A lysine on one of the target's helices sat at the hub of this site, where the starting binder met it with backbone hydrogen bonds, a salt bridge and aromatic packing. The target was a glutamyl-tRNA amidotransferase from unclassified Gammaproteobacteria, possibly just one domain of it, and the binder was a 66-residue minibinder. All structures and binding effects here were computed rather than measured.

Target sequence: MNDSQIPDSAIKKRIQEDANNALKAGEKFQLGVLRLILSSIKQYEVDNRKLINDKNVLLVLEKMVKQRKEAIIQFKQGNRIDLVEKETKEISILKEYLPEQLDELTTDKLIDQIIIKLDANSLKDMGKVMKELQDQAQGRIDMKLASEKIKNILQ

Starting binder: MKLKATIKIKGKEYTAIKEVDDDEEDKKLAIFEEMMDILMKDDDAFYDGFYSYDELEENATVEEIN

Here is the predicted structure of the unmutated complex.
């Protein structure tokens, strides 16, 4: 039991430690964001009955960023600049736990290399291309945007 | 002909419908391409898993409809 609960996620540990430090420092806004991340991780672990690993923590973070980017679009349309600023601050904190993003040229080269490596040539291959890309990118790319690019290449 | 694919993922049901030519050589790929588009646009389906052709072939149902 306890051996199977050895944390598979160094990122989760870092978030827990940073939440403790934010509490001691009185950083209420940062603490609130870190607690939202930890809540999402706990939900994942309950739903899947296993400890989260770094790969899935990165996907949780990516989803949270995307949700906030979409909210910003809605708040701009509603002229709620105060809410745009709040979501933007939350994104900046979330991105501290994502590695630096690859630019589009580097991302495109990586996608092309993986497609060649796996000899992928149809949509039936999309799953293995996506899985390999996720393993190599380790949170450095927008996987949703990458999926659209891969689909267009493999069509 | 008109094809309908259905898959249930974590209690939520997703449906794709596509009209394909009767002489289409890979009708399953055609309807699964449509299903993949739907799943890729849904944040819950996308970020909880990358649903590949093999997973659709194993878990989705396909039927002809009017």
């Amino acid at each position: 039991m306890n051996d199977s609960q050895i944390p598979d996620s160094a990122i989760k540990k870092r978030i827990q430690e940073d939440a403790n430090n934010a509490l001691k420092a009185g950083e209420k806004f940062q603490l609130g964001v870190l607690r939202l991340i930890l809540s999402s991780i706990k939900q994942y672990e309950v739903d899947n009955r296993k400890l989260i690993n770094d790969k899935n923590v990165l996907l949780v973070l990516e989803k949270m960023v995307k949700q906030r980017k979409e909210a910003i679009i809605q708040f701009k349309q509603g002229n709620r600049i105060d809410l745009v600023e709040k979501e933007t601050k939350e994104i900046s904190i979330l991105k501290e736990y994502l590695p630096e993003q690859l630019d589009e040229l580097t991302t495109d080269k990586l996608i092309d290399q993986i497609i060649i490596k796996l000899d992928a040539n149809s949509l039936k291959d999309m799953g293995k291309v996506m899985k390999e890309l996720q393993d190599q990118a380790q949170g450095r790319i927008d996987m949703k945007l990458a999926s659209e690019k891969i689909k267009n290449i493999l069509q | 002909m008109k094809l309908k694919a259905t898959i249930k993922i974590k209690g939520k049901e997703y449906t794709a419908i596509k009209e394909v030519d009767d002489d289409e050589e890979d009708k399953k790929l055609a309807i699964f391409e449509e299903m993949m588009d739907i799943l890729m646009k849904d944040d819950d389906a996308f970020y909880d898993g990358f649903y590949s052709y093999d997973e659709l072939e194993e878990n989705a149902t396909v039927e002809e409809i009017n």

That lysine was target K144. Each variant made one substitution in the parent sequence, meaning the best design up to that point.

## Variant 1: F46H

For the F46H variant, predicted binding deteriorated sharply. Binder F46, on helix 2, had packed against target M130, M143, K144 and S147, a patch whose flexible methionines suit a nonpolar ring. Histidine is aromatic but smaller and more polar, and it gave no reliable model of the complex.

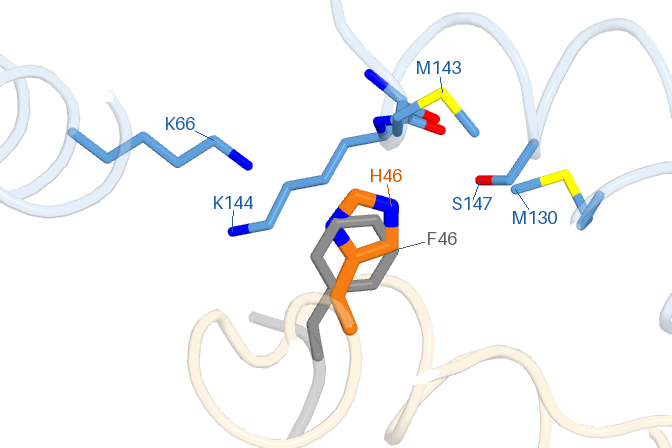
F46H, with the old side chain in gray, the new one in orange and target residues including M130, M143, K144 and S147 in blue. In every panel, a dashed line is a polar contact in that particular model; only those that persist from model to model count as bonds in the text.

## Variant 2: F46V

With F46V, the binder's modelled hold on the target loosened greatly, and its placement became uncertain. Valine kept the position hydrophobic, but its short, branched side chain probably could not reach target M130 and M143 as the ring had.

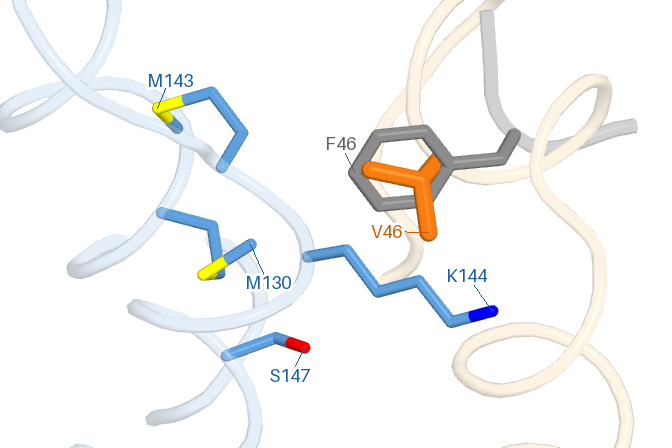
F46V beside target M130, M143, K144 and S147.

## Variant 3: F46M

The F46M variant was predicted to bind far more weakly than the parent sequence. Methionine offered more reach than valine, yet no convincing complex emerged. This suggested that the patch needed a flat, rigid surface as well as hydrophobicity.

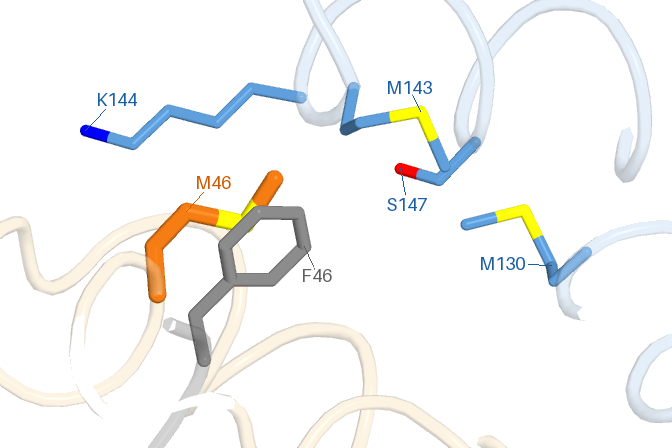
F46M with target M130, M143, K144 and S147.

## Variant 4: S52T

The binder with S52T was a stronger predicted hit than the parent sequence. In a binder loop, S52 had only grazed target G127, whereas threonine packed against it. Glycine leaves a helix surface open, and the added methyl group plausibly filled some of that space. Nearby, binder Y51 gained packing on target M126 and M130, while binder F50 lost M130. S52T was carried forward.

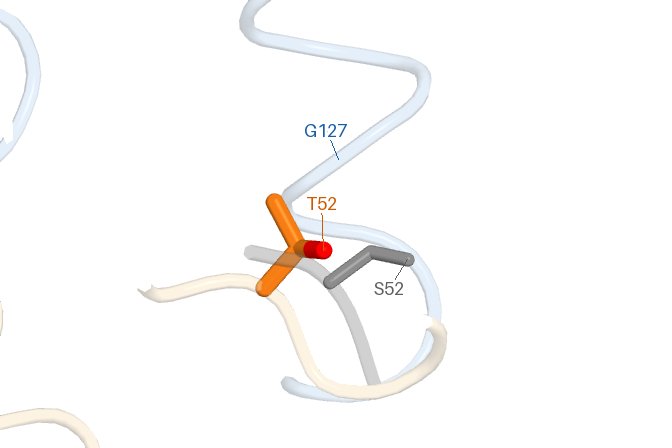
S52T next to target G127.

## Variant 5: K10R

For the K10R variant, computed binding declined. Binder loop residue K10 had packed against target D47 and formed a salt bridge with it. Arginine kept the charge and the packing but lost the bridge in this pose, which may have outweighed a new contact between binder Y47 and target L59. The parent sequence stayed as it was.

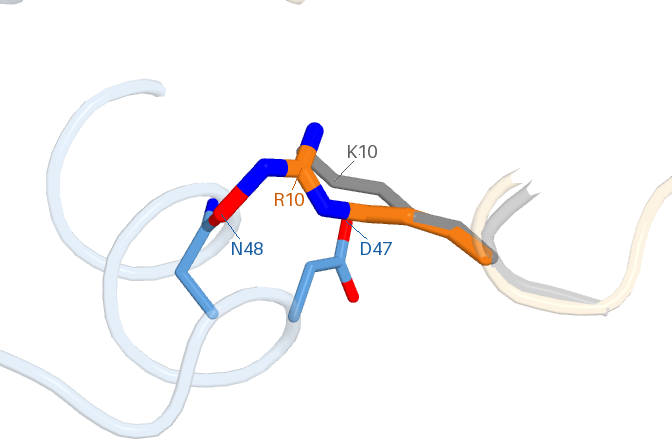
K10R near target D47 and N48, with the old binder laid onto the new pose.

## Variant 6: F46Y

With F46Y, the predicted grip on the target loosened severely, leaving no dependable pose. Tyrosine adds only a hydroxyl to the ring, so the patch around target M130 and M143 may have lacked either room or a hydrogen-bond partner for it.

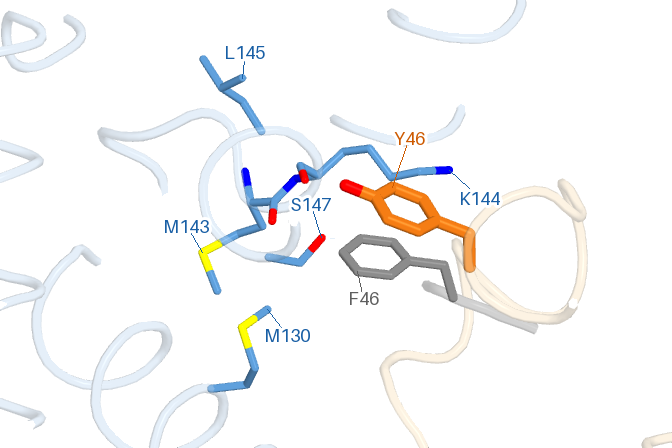
F46Y laid onto the earlier pose, with target M130, M143, K144, L145 and S147.

## Variant 7: F46E

The F46E variant was expected to bind much more weakly than the parent sequence. Glutamate might in principle have paired with target K144, but the binder could not be placed reliably. Losing the ring and putting a charge among methionines probably cost more than any pairing could repay.

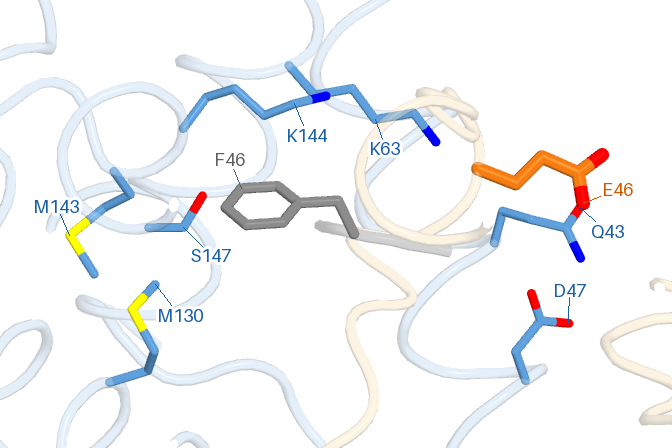
F46E laid onto the earlier pose, with target residues including K63, M130, M143 and K144.

## Variant 8: F46S

The binder with F46S came out as a far weaker predicted hit than the parent sequence. No trustworthy complex was found. Serine, small and polar, presumably left empty most of the space that phenylalanine had filled, and F46 was retained.

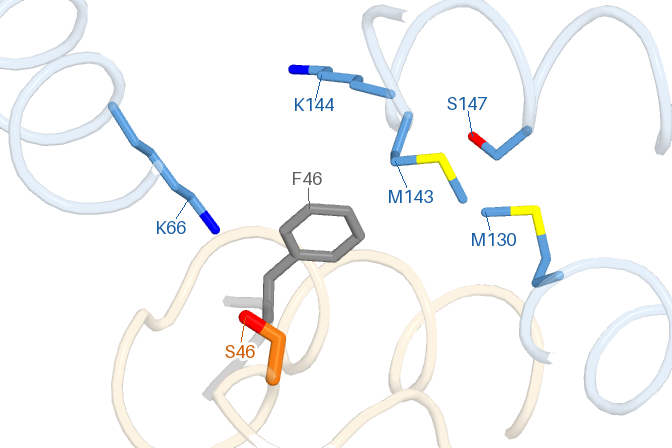
F46S with target K66, M130, M143, K144 and S147.

## Variant 9: D37L

For the D37L variant, predicted binding improved greatly. Binder D37, on helix 1, had formed a salt bridge with target K151. Leucine instead packed against both K151 and target L123. A lysine has a long hydrocarbon stem, and covering it along with a neighboring leucine may have been worth more than the ion pair.

The pose also shifted, so the gain may not have been purely local. Binder M40 traded target S147 for M130, and binder F50 gained target M130 and K131. The salt bridges from binder K10 to target D47 and from binder D26 to target K124 disappeared. D37L joined S52T in the parent sequence.

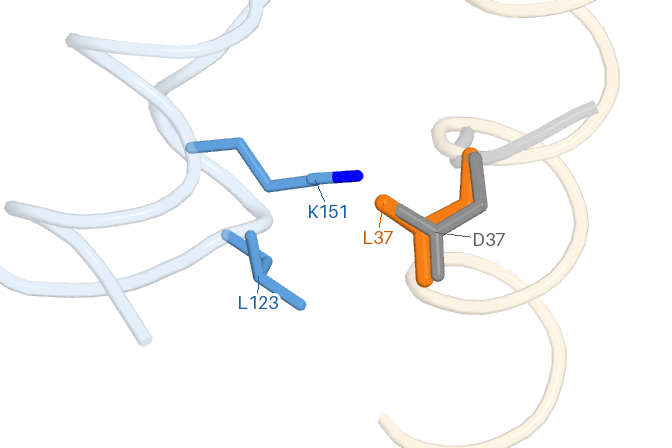
D37L with target L123 and K151, the old binder laid onto the new pose.

## Variant 10: Y47F

With Y47F, the modelled hold became much looser. Binder Y47, on helix 2, had lain against target L59, E62, K63 and K66. Phenylalanine lost L59, kept the others and picked up target K144, while binder D43 gained packing on target K66. The hydroxyl may have suited these charged surroundings, but the modest contact changes did not explain so large a drop.

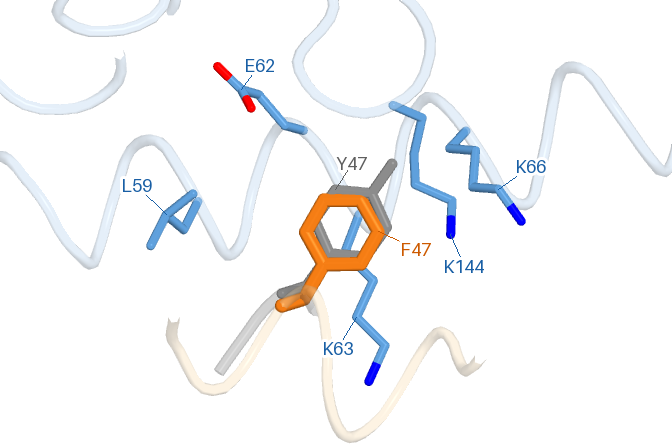
Y47F among target L59, E62, K63, K66 and K144.

## Variant 11: D43E

The D43E variant was predicted to show far weaker binding than the parent sequence. Binder D43, on helix 2, had made salt bridges with target K66 and K144 while sitting near the like charge of target E70. Glutamate gave no credible pose. Its extra methylene may have pushed the carboxylate out of register with the lysines or toward E70.

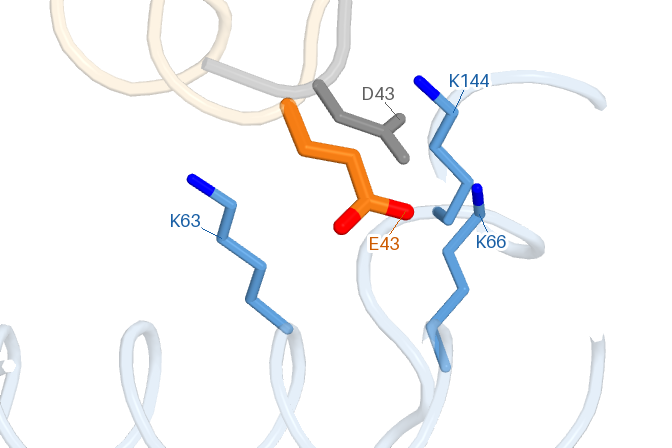
D43E laid onto the earlier pose, with target K63, K66 and K144.

## Variant 12: E55I

The binder with E55I was computed to be a much weaker hit than the parent sequence. Binder E55, on helix 3, had formed a salt bridge with target K131. Isoleucine could not supply that charge, and the docking became uncertain. Unlike at position 37, the lysine here seemed to need an acidic partner.

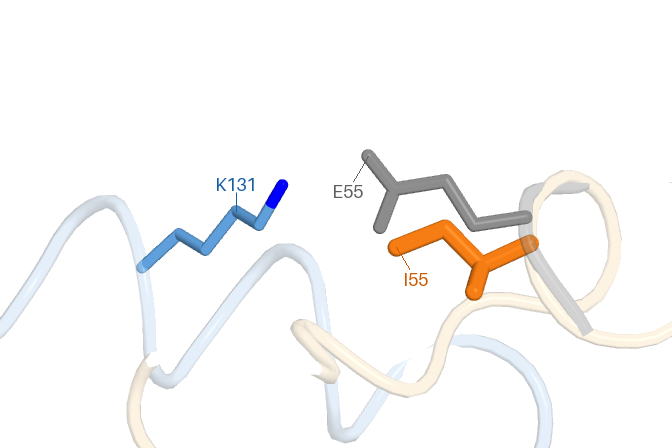
E55I laid onto the earlier pose, beside target K131.

## Variant 13: K10R

For K10R, now made alongside D37L, predicted binding improved. In this parent sequence, binder K10 had packed against target D47 and N48 and hydrogen-bonded to N48. Arginine packed against target Y44 and D47 and restored the salt bridge to D47, while binder D48 took up a hydrogen bond to target N48.

The substitution that had earlier cost a salt bridge now supplied one, probably because D37L had shifted the pose. K10R was carried forward.

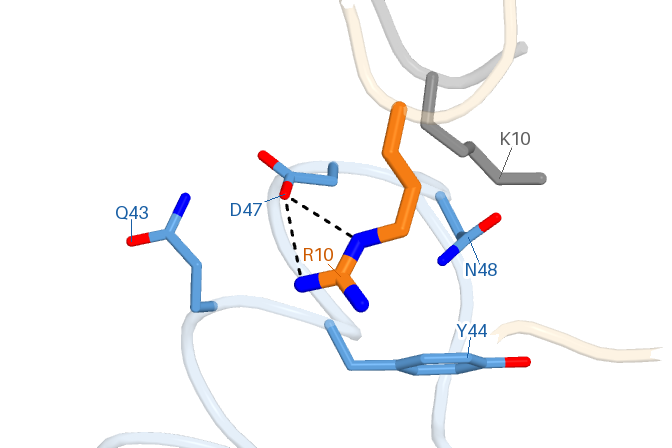
K10R with target Q43, Y44, D47 and N48.

## Variant 14: F46Y

With F46Y in the updated parent sequence, the computed hold again loosened drastically. Binder F46 had still occupied its patch at target M130, M143, K144 and S147, and tyrosine again yielded no reliable complex. The gains elsewhere apparently did nothing to accommodate the hydroxyl.

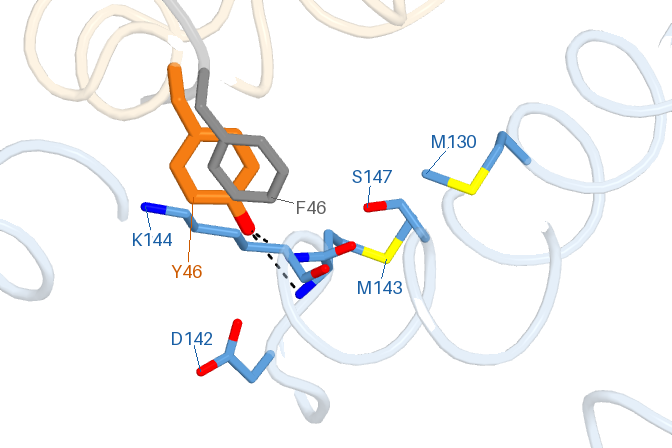
F46Y with target M130, D142, M143, K144 and S147.

## Variant 15: D48L

The D48L variant was expected to bind far less well than the parent sequence. Leucine removed the group through which binder D48, on helix 2, had hydrogen-bonded to target N48, and no well-defined pose remained. Earlier designs had docked without that bond, so its loss was an incomplete explanation. A nonpolar group facing a polar amide may have added to the cost.

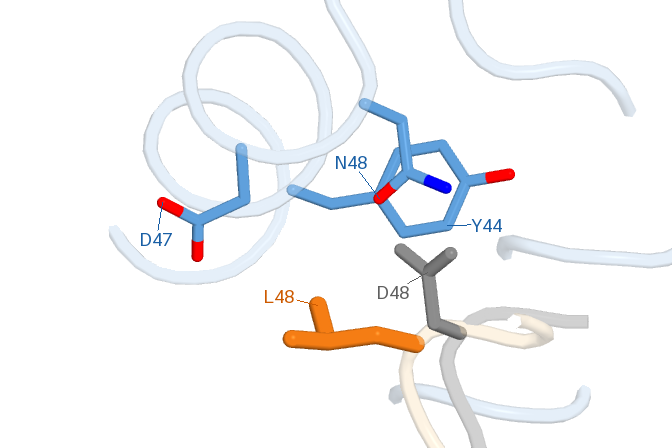
D48L near target Y44, D47 and N48.

## Variant 16: F50Y

The binder with F50Y was a far weaker hit than the parent sequence in the predictions. Binder loop residue F50 had nestled among target L59, M130, K131, Q134 and M143. Tyrosine left that cluster to pack against and hydrogen-bond with target N48, and binder M36 lost target M126. The new polar contact seemed a poor trade for the largely hydrophobic packing.

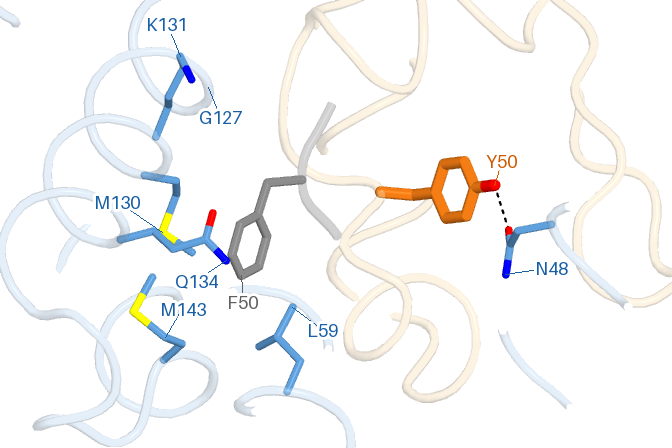
F50Y with target residues including N48, L59, M130, K131, Q134 and M143.

## Variant 17: L37V

For the L37V variant, modelled binding fell steeply. Binder L37 had covered target L123 and K151, but the shorter valine only brushed K151. Binder R10, M36 and D48 also lost their contacts with target Y44, M126 and N48, respectively. Reach probably mattered, and valine's lower helix propensity may have contributed. Leucine stayed.

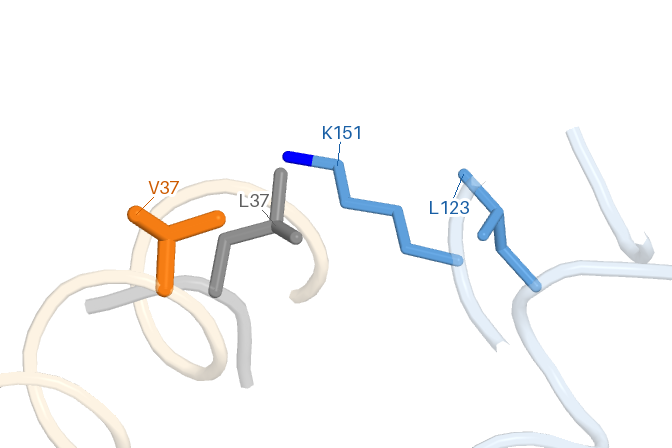
L37V beside target L123 and K151.

## The final design

The best design was K10R+D37L+S52T, predicted to bind far better than the start and with a confidently modelled interface.

Final binder: MKLKATIKIRGKEYTAIKEVDDDEEDKKLAIFEEMMLILMKDDDAFYDGFYTYDELEENATVEEIN

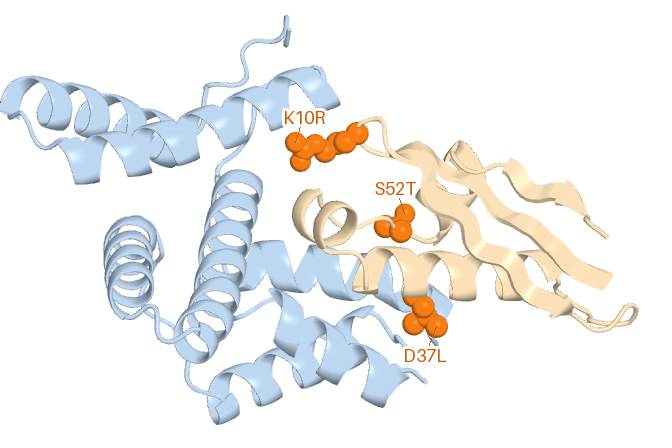
The whole final complex, with the target in pale blue, the binder in pale orange and the side chains changed by K10R+D37L+S52T as orange spheres.

## What this target wanted

The predictions favored phenylalanine at binder positions 46 and 50, both against target M130 and M143, and tyrosine at 47 along target L59, E62, K63 and K66. Leucine suited position 37, where it reached target L123 and K151, and threonine suited 52, which ended up against target K128 and K131. Binder M36 and M40 added packing on target M126 but were never varied.

Around that core, the favored polar pairs were binder D43 with target K66 and K144, binder E55 with target K131, and binder D48 with target N48. Arginine at binder position 10, facing target Y44 and D47, was preferred only once L37 was present.

The predictions argued against every replacement tried for F46, against shortening L37, and against hydrophobic residues in place of binder D48 or E55. Even conservative substitutions were poorly tolerated: adding a hydroxyl at 46 or 50, removing it at 47, or lengthening the acid at 43 each caused a large predicted loss.